A helical minibinder for a Rhizopogon lectin domain

A loop methionine, flanked by an asparagine and a proline, is the landmark of a site on the ricin B lectin domain-containing protein of Rhizopogon. Built mostly from loops, the site also holds an isoleucine and several glutamates. An 86-residue minibinder directed at it was altered in steps, each made on the running best. All structures and binding outcomes described here were predicted by computer, and none was measured.

Target sequence: MSAFPSSGVYAIKFVKLGCYAAIPKGENILEGLYRTMEPVAIKWELKYVDESTDERVCTLTDIDSEDCLGVASVQSNMPVQRMSPTQEWKLKRTDEGFAIYQVANDITYAWSLSQAGEPVLISESMPLQSWAFE

Starting binder sequence: MSFEEIQAEAEEMIVFKELVKKLLEEGIELSKEELEIIRERFKFYAELFYVEMALLSPEEREKMKEYTKNFKEFREIYRKFMRKAQ

Modelled complex:
């Protein structure tokens, strides 16, 4: 049984493909990218919102620009992107890592990646995809 | 944006794609200010094709299918152009 990650700085890996949640230099949309020599934002500071409770609600922030990850609207097919103001994400354990999600109208919208090189979207589709904090 | 406005911007994106493709093919060097204009136009089109598209109905998204294909081509051309311009 995997423990939730502590607050800290991580690369966030899509377990199924082994690619990473990253934003190419000068862009705003989070994509699934393999590690390359190209400049990308790939290190995210995970910070739990309330350390006095279970550590399941957090923010994710680019360590270099301090821009936060969020969505323009909580609905399926919306890309995760640089957003302001700061948004909260929830973590839920999966068999191989963690789902990263928001809830609207009792519906879970979790990070979903169809293939490398595509945007990371939120989606209500099941099963939840697994992400690893490295 | 209305669906008609999204379609009009997608048509403009295709024209802009061909412009950037020509700049890349001819090896034309641009000023910092001109590069910033291209960067901001790309960000606008990325917002259109990732965020605004998600707000459309499935029927509307299907009507945009060829525009989305063109945007993906533009994305590759844009990234190649900006890497070379560095």
């Amino acid at each position: 049984m995997s423990a939730f990650p502590s607050s800290g700085v991580y690369a966030i890996k899509f377990v199924k493909l082994g690619c990473y949640a990253a934003i190419p230099k000068g862009e705003n949309i989070l994509e699934g990218l393999y590690r390359t020599m190209e400049p990308v934002a790939i290190k995210w500071e995970l910070k739990y919102v309330d350390e006095s409770t279970d550590e399941r609600v957090c923010t994710l922030t680019d360590i270099d620009s301090e821009d936060c990850l969020g969505v323009a609207s909580v609905q399926s097919n919306m890309p995760v992107q640089r957003m302001s103001p700061t948004q909260e994400w929830k973590l839920k354990r999966t068999d191989e890592g963690f789902a990263i999600y928001q809830v609207a109208n009792d519906i879970t919208y979790a990070w979903s990646l169809s293939q490398a090189g595509e945007p990371v979207l939120i989606s209500e589709s099941m099963p939840l995809q697994s992400w690893a904090f490295e | 944006m209305s669906f008609e406005e999204i379609q009009a911007e997608a048509e403009e994106m295709i024209v802009f794609k061909e412009l950037v493709k020509k700049l890349l093919e001819e090896g034309i060097e641009l000023s910092k200010e001109e590069l910033e204009i291209i960067r901001e136009r790309f960000k606008f089109y990325a917002e259109l094709f990732y965020v605004e598209m998600a707000l459309l109905s499935p029927e509307e998204r299907e009507k945009m299918k060829e525009y989305t294909k063109n945007f993906k081509e533009f994305r590759e051309i844009y990234r190649k152009f900006m890497r070379k311009a560095q």

The binder initially met the target with its second and third helices. From the second, Tyr50, Val51, Ala54 and Leu55 covered the target patch around Ile29, Met78 and Pro79, while Phe42 leaned on target Glu27. From the third, Arg75 and Arg79 reached toward the target's glutamates.

The first step, R75K, replaced an arginine that formed a salt bridge with target Glu118. The variant ranked higher and became the running best. Lys75 paired with target Glu31 instead and gave a hydrogen bond to the backbone of target Gly117. Since the charge was unchanged, the gain probably came from where the compact ammonium group could sit.

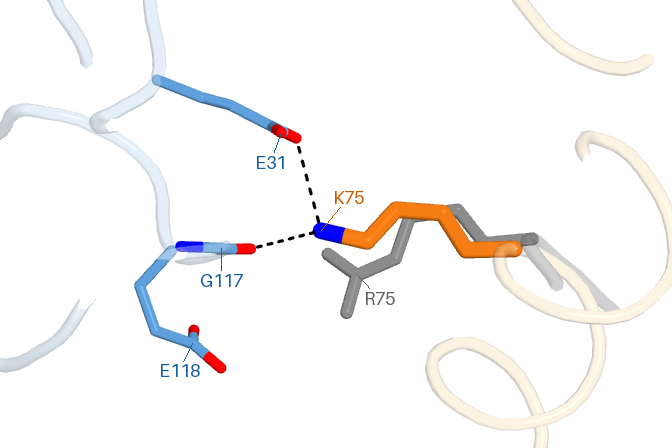
R75K beside target Glu31, Gly117 and Glu118, with the old side chain in gray, the new one in orange and target residues in blue. Here and below, any dashes link polar atoms that lie close in one sampled model; the discussion ignores those that don't recur across predictions.

Next, R79M put methionine in place of the arginine that bridged target Glu27 and Glu31. This was expected to reduce affinity sharply, and Arg79 stayed. The binder could no longer be placed reliably on the target. Methionine is long and flexible but uncharged, which suggests that reach alone did not satisfy the acidic pair.

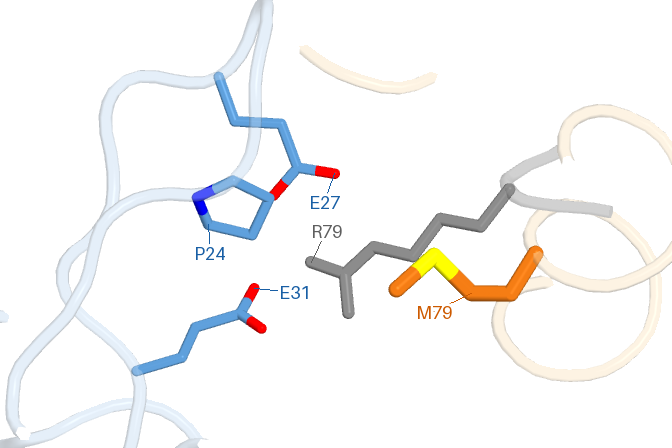
R79M with target Pro24, Glu27 and Glu31.

The third step combined K43R, at a second-helix lysine that grazed target Gly26, Glu27 and Asn28, with R79W at the same bridging arginine. The pair ranked far lower and was discarded. No dependable binding arrangement emerged. Tryptophan cannot form salt bridges, so the loss of Arg79 was the likelier cause, in line with the preceding step.

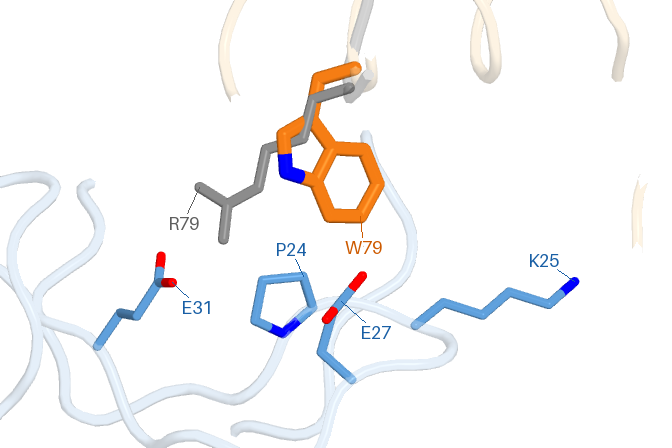
R79W with target Pro24, Lys25, Glu27 and Glu31.

A46I and Y50L were then tried on the second helix, where Ala46 just reached target Ile29 and Tyr50 lay against target Ile29, Pro79 and Pro119. Together they were expected to hurt badly, and neither was kept. Ile46 rested on Ile29 and Leu50 retained the tyrosine's partners, but binder Lys75 lost its hydrogen bond to target Gly117. Branched side chains may have seated the helices differently from a small methyl and a flat ring, although the contacts hardly explained so large a drop.

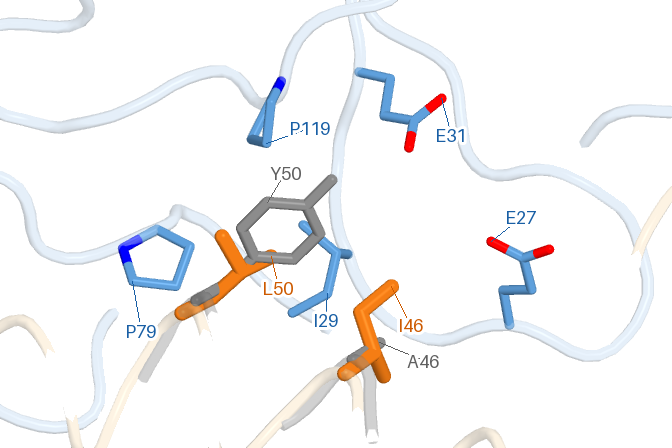
Y50L and A46I among target Glu27, Ile29, Glu31, Pro79 and Pro119.

The fifth step introduced aromatic rings through L55F and K72Y. Binder Leu55 had rested on target Met78, and Lys72, on the third helix, had only brushed target Glu118. The design ranked lower and was set aside. Phe55 spread across target Ser73, Gln75 and Met78, while Tyr72 lay against Glu118 and hydrogen-bonded to it. Binder Ala54 gained a backbone hydrogen bond to target Gln75 but left target Asn77. The added contacts did not account for the decline; removing a positive charge near a glutamate may have contributed.

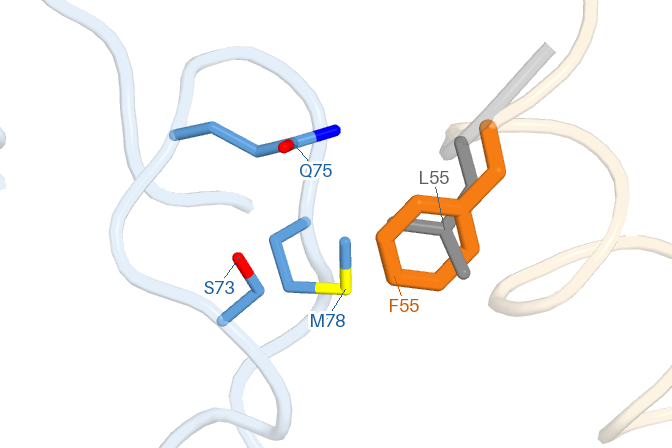
L55F with target Ser73, Gln75 and Met78.

In the sixth step K43R returned, now with T68M. Binder Lys43 still skimmed the target loop around Gly26, and Thr68, on the third helix, had no lasting contact with the target. The combination was expected to enhance affinity, and both substitutions were carried forward. Arg43 donated a hydrogen bond to the Gly26 backbone, whereas Met68 found no regular partner. The longer reach of arginine offered a plausible explanation, though an indirect effect of Met68 could not be excluded.

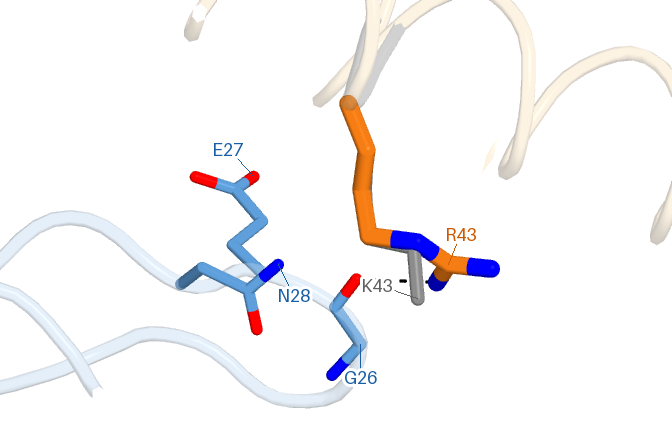
K43R beside target Gly26, Glu27 and Asn28.

L24Y, F49M and L55K came next. Neither Leu24 on the first helix nor Phe49 on the second touched the target consistently, while Leu55 sat against target Met78. This design ranked higher and took over as the running best. Tyr24 and Met49 remained outside the interface, and Lys55 kept the Met78 contact. Lysine can lay its hydrocarbon stem on a methionine while carrying a charge suited to an acidic site, but the contacts showed no clear cause, and changes within the binder could equally have mattered.

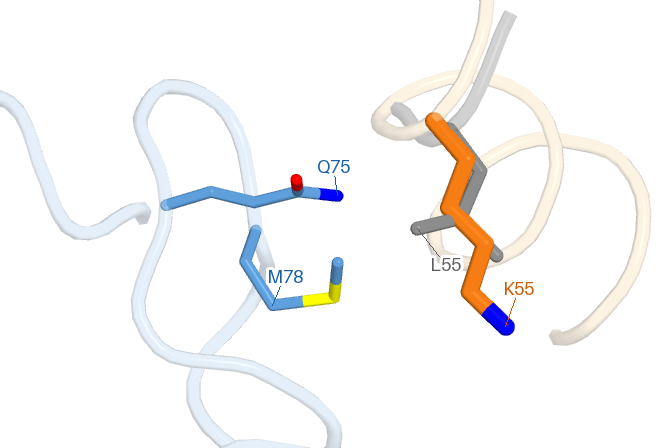
L55K with target Gln75 and Met78.

The eighth step made the conservative substitutions V51T, K75R and R79K. Binder Val51 had nestled against target Met78 and Pro79, Lys75 had engaged target Glu31 and Gly117, and Arg79 had spanned target Glu27 and Glu31. A large reduction in affinity was expected, so the running best stood. The model could not settle on a complex. Although charge was preserved, threonine brought a hydroxyl to a nonpolar patch, and exchanging the basic residues may have left their charges at unsuitable distances.

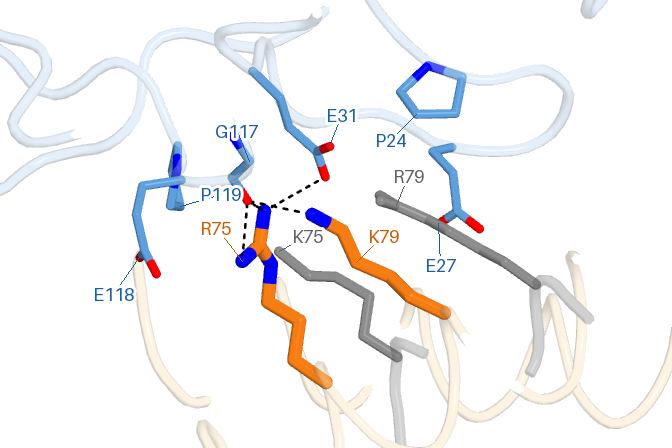
K75R and R79K with target Pro24, Glu27, Glu31, Gly117, Glu118 and Pro119.

The ninth step joined E47L, R61A and K75Y. Binder Glu47 had hydrogen-bonded to Gln81 on a target strand, Arg61 had lightly touched target Asn77, and Lys75 had held target Glu31 and Gly117. The variant ranked far below the running best and was dropped. Its position on the target was too uncertain for contacts to be read. Losing the lysine's salt bridge and the glutamate's hydrogen bond together was a reasonable explanation, but the effects could not be separated.

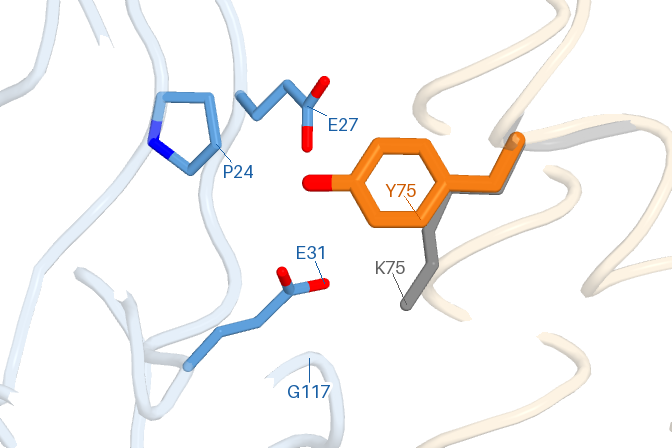
K75Y, with the variant laid onto the earlier design's pose, near target Pro24, Glu27, Glu31 and Gly117.

R39N, A54Y and R79L followed, altering an arginine at the fringe of target Gly26, an alanine tucked against target Asn77 and Met78, and the arginine shared by target Glu27 and Glu31. The set was expected to hurt severely and was not retained. No trustworthy pose was found, as with the other replacements of Arg79. A bulky tyrosine where only a methyl had sat may have added crowding.

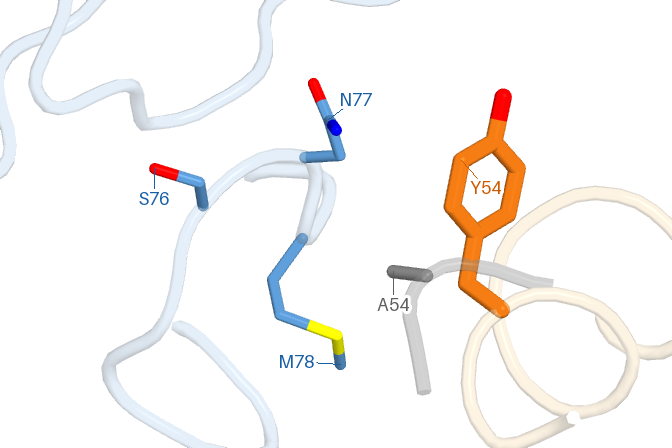
A54Y beside target Ser76, Asn77 and Met78.

The eleventh step comprised E47P, A54D and K72R. In the running best, Glu47 bonded to target Gln81, Ala54 met target Asn77 and Met78, and Lys72 by now formed a salt bridge with target Glu118. The result ranked much lower and was rejected. The binder shifted, leaving Pro47 in faint contact with target Ile29 and Gln81, and Asp54 and Arg72 without stable partners. Binder Arg39 and Arg43 settled against target Gly26 and Tyr50 reached target Leu121, but Val51 and Lys55 came away from the Met78 patch. Proline may have distorted the helix, and aspartate may have resisted burial.

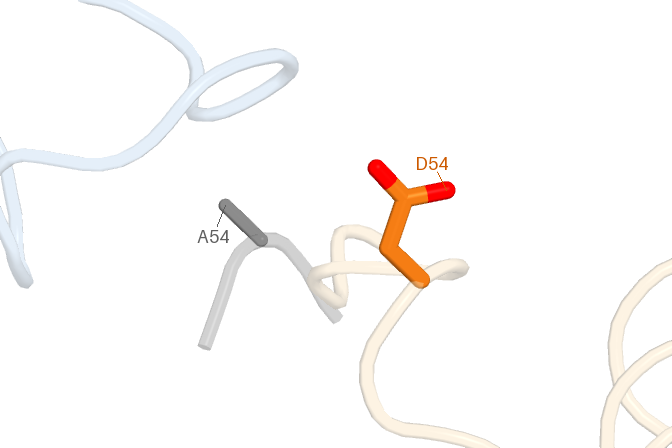
A54D, with the old binder laid onto the new pose and no target residue close enough to be drawn.

E47Q was then tested alone, turning the acid that bonded to target Gln81 into an amide. The ranking was essentially unchanged, and Glu47 was retained. Gln47 also hydrogen-bonded to Gln81, suggesting that this contact needed a polar group but not a negative charge.

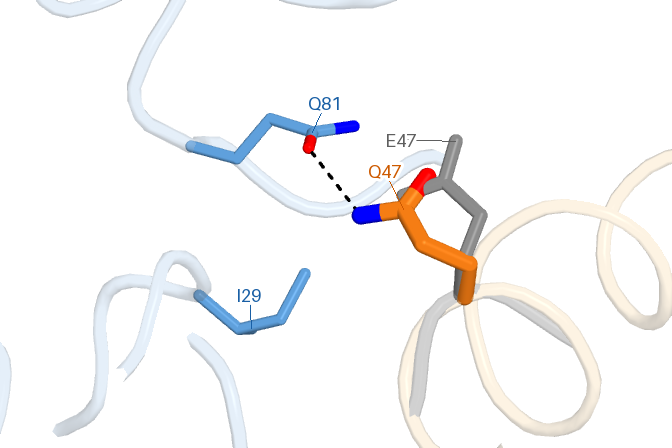
E47Q with target Ile29 and Gln81.

The thirteenth step paired R39K with R43E. Binder Arg39 had scarcely reached target Gly26, whose backbone accepted the hydrogen bond from Arg43. These substitutions were expected to reduce affinity, and both arginines stayed. Lys39 made firmer contact with Gly26, but Glu43 merely grazed target Gly26 and Asn28, and binder Glu47 lost its bond to target Gln81. A carboxylate cannot donate to a backbone carbonyl, and it may also have been repelled by nearby target Glu27.

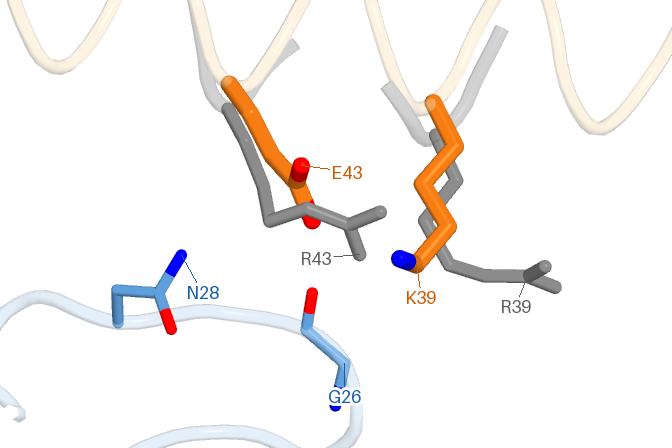
R43E and R39K beside target Gly26 and Asn28.

R41K, V51I and K55L were next made along the second helix. Binder Arg41 had no regular target partner, Val51 touched target Met78 and Pro79, and Lys55 lay on Met78. The design ranked lower and was not pursued. Lys41 stayed out of the interface and Leu55 met Met78, but Ile51 kept only Pro79, and the bond between binder Glu47 and target Gln81 disappeared. The larger isoleucine may have nudged the helix, though the lost charge at position 55 was another candidate.

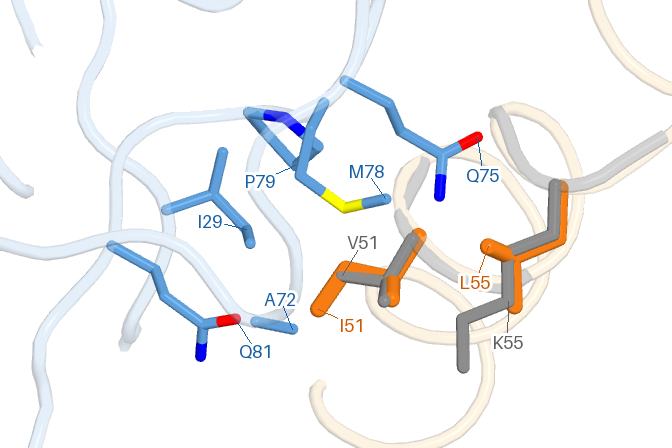
V51I and K55L among target Ile29, Ala72, Gln75, Met78, Pro79 and Gln81.

The fifteenth step applied F42N and R43K to the ring resting on target Glu27 and the arginine bonded to target Gly26. They were expected to hurt, and the running best was unchanged. Asn42 made only slight contact with Glu27, while Lys43 brushed target Gly26 and Asn28 without the hydrogen bond. Either substitution could have loosened the hold on this loop.

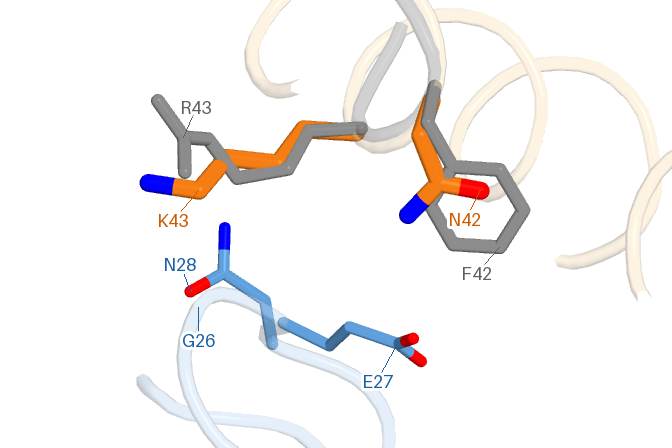
R43K and F42N with target Gly26, Glu27 and Asn28.

In the sixteenth step, R43K and K75R restored the starting residues where Arg43 had bonded to target Gly26 and Lys75 to target Glu31 and Gly117. The reversion ranked lower and was not adopted. Lys43 again lacked the backbone bond, and Arg75 kept Gly117 but lost the Glu31 salt bridge. This agreed with the earlier steps in suggesting that the geometry of each basic side chain mattered as well as its charge.

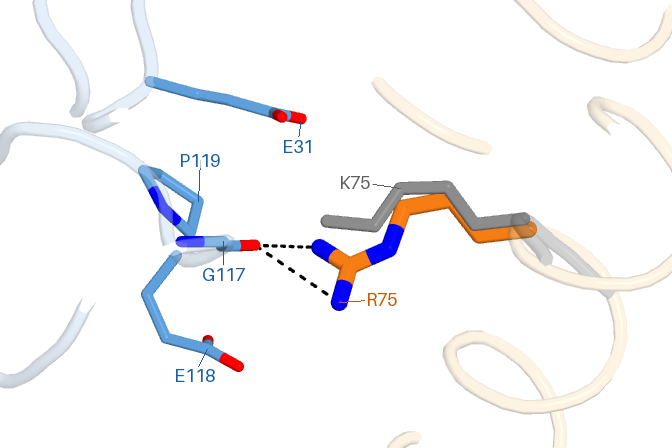
K75R beside target Glu31, Gly117, Glu118 and Pro119.

The best design overall was that of the seventh step, carrying L24Y, K43R, F49M, L55K, T68M and R75K. It ranked far higher than the starting binder, and its interface was predicted with confidence.

Final binder sequence: MSFEEIQAEAEEMIVFKELVKKLYEEGIELSKEELEIIRERFRFYAELMYVEMAKLSPEEREKMKEYMKNFKEFKEIYRKFMRKAQ

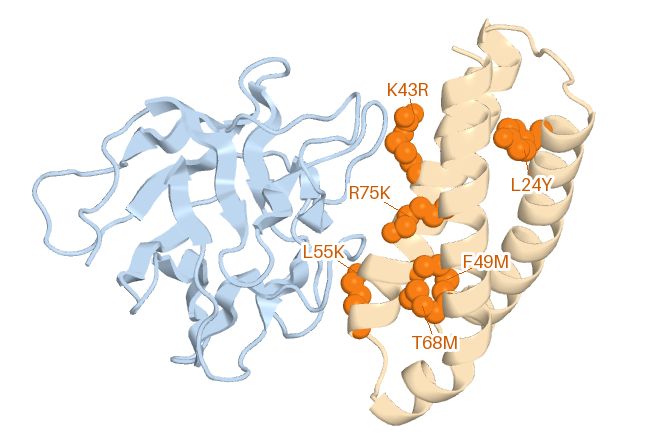
The whole final complex, with the target in pale blue, the binder in pale orange and side chains that differ from the start as orange spheres.

Against this target, the predictions favored well-placed positive charges beside a closely fitted nonpolar patch. On the binder's third helix, they favored Arg79 between target Glu27 and Glu31, and Lys75 at target Glu31 and the Gly117 backbone, both supported by single substitutions. Lys72 accompanied them opposite target Glu118. On the second helix, where the evidence came mostly from combined substitutions, the preferred arrangement set Phe42 against target Glu27, Arg43 at the target Gly26 backbone, and either glutamate or glutamine at position 47 facing target Gln81. The target surface around Ile29, Met78 and Pro79 was best covered by an aromatic Tyr50, a compact Val51, a small Ala54 and the stem of Lys55. The predictions argued most strongly against replacing Arg79. They also disfavored designs that put proline in the second helix, acid at position 43, or extra bulk or polarity at positions 51 and 54, and they cautioned against treating lysine and arginine as interchangeable.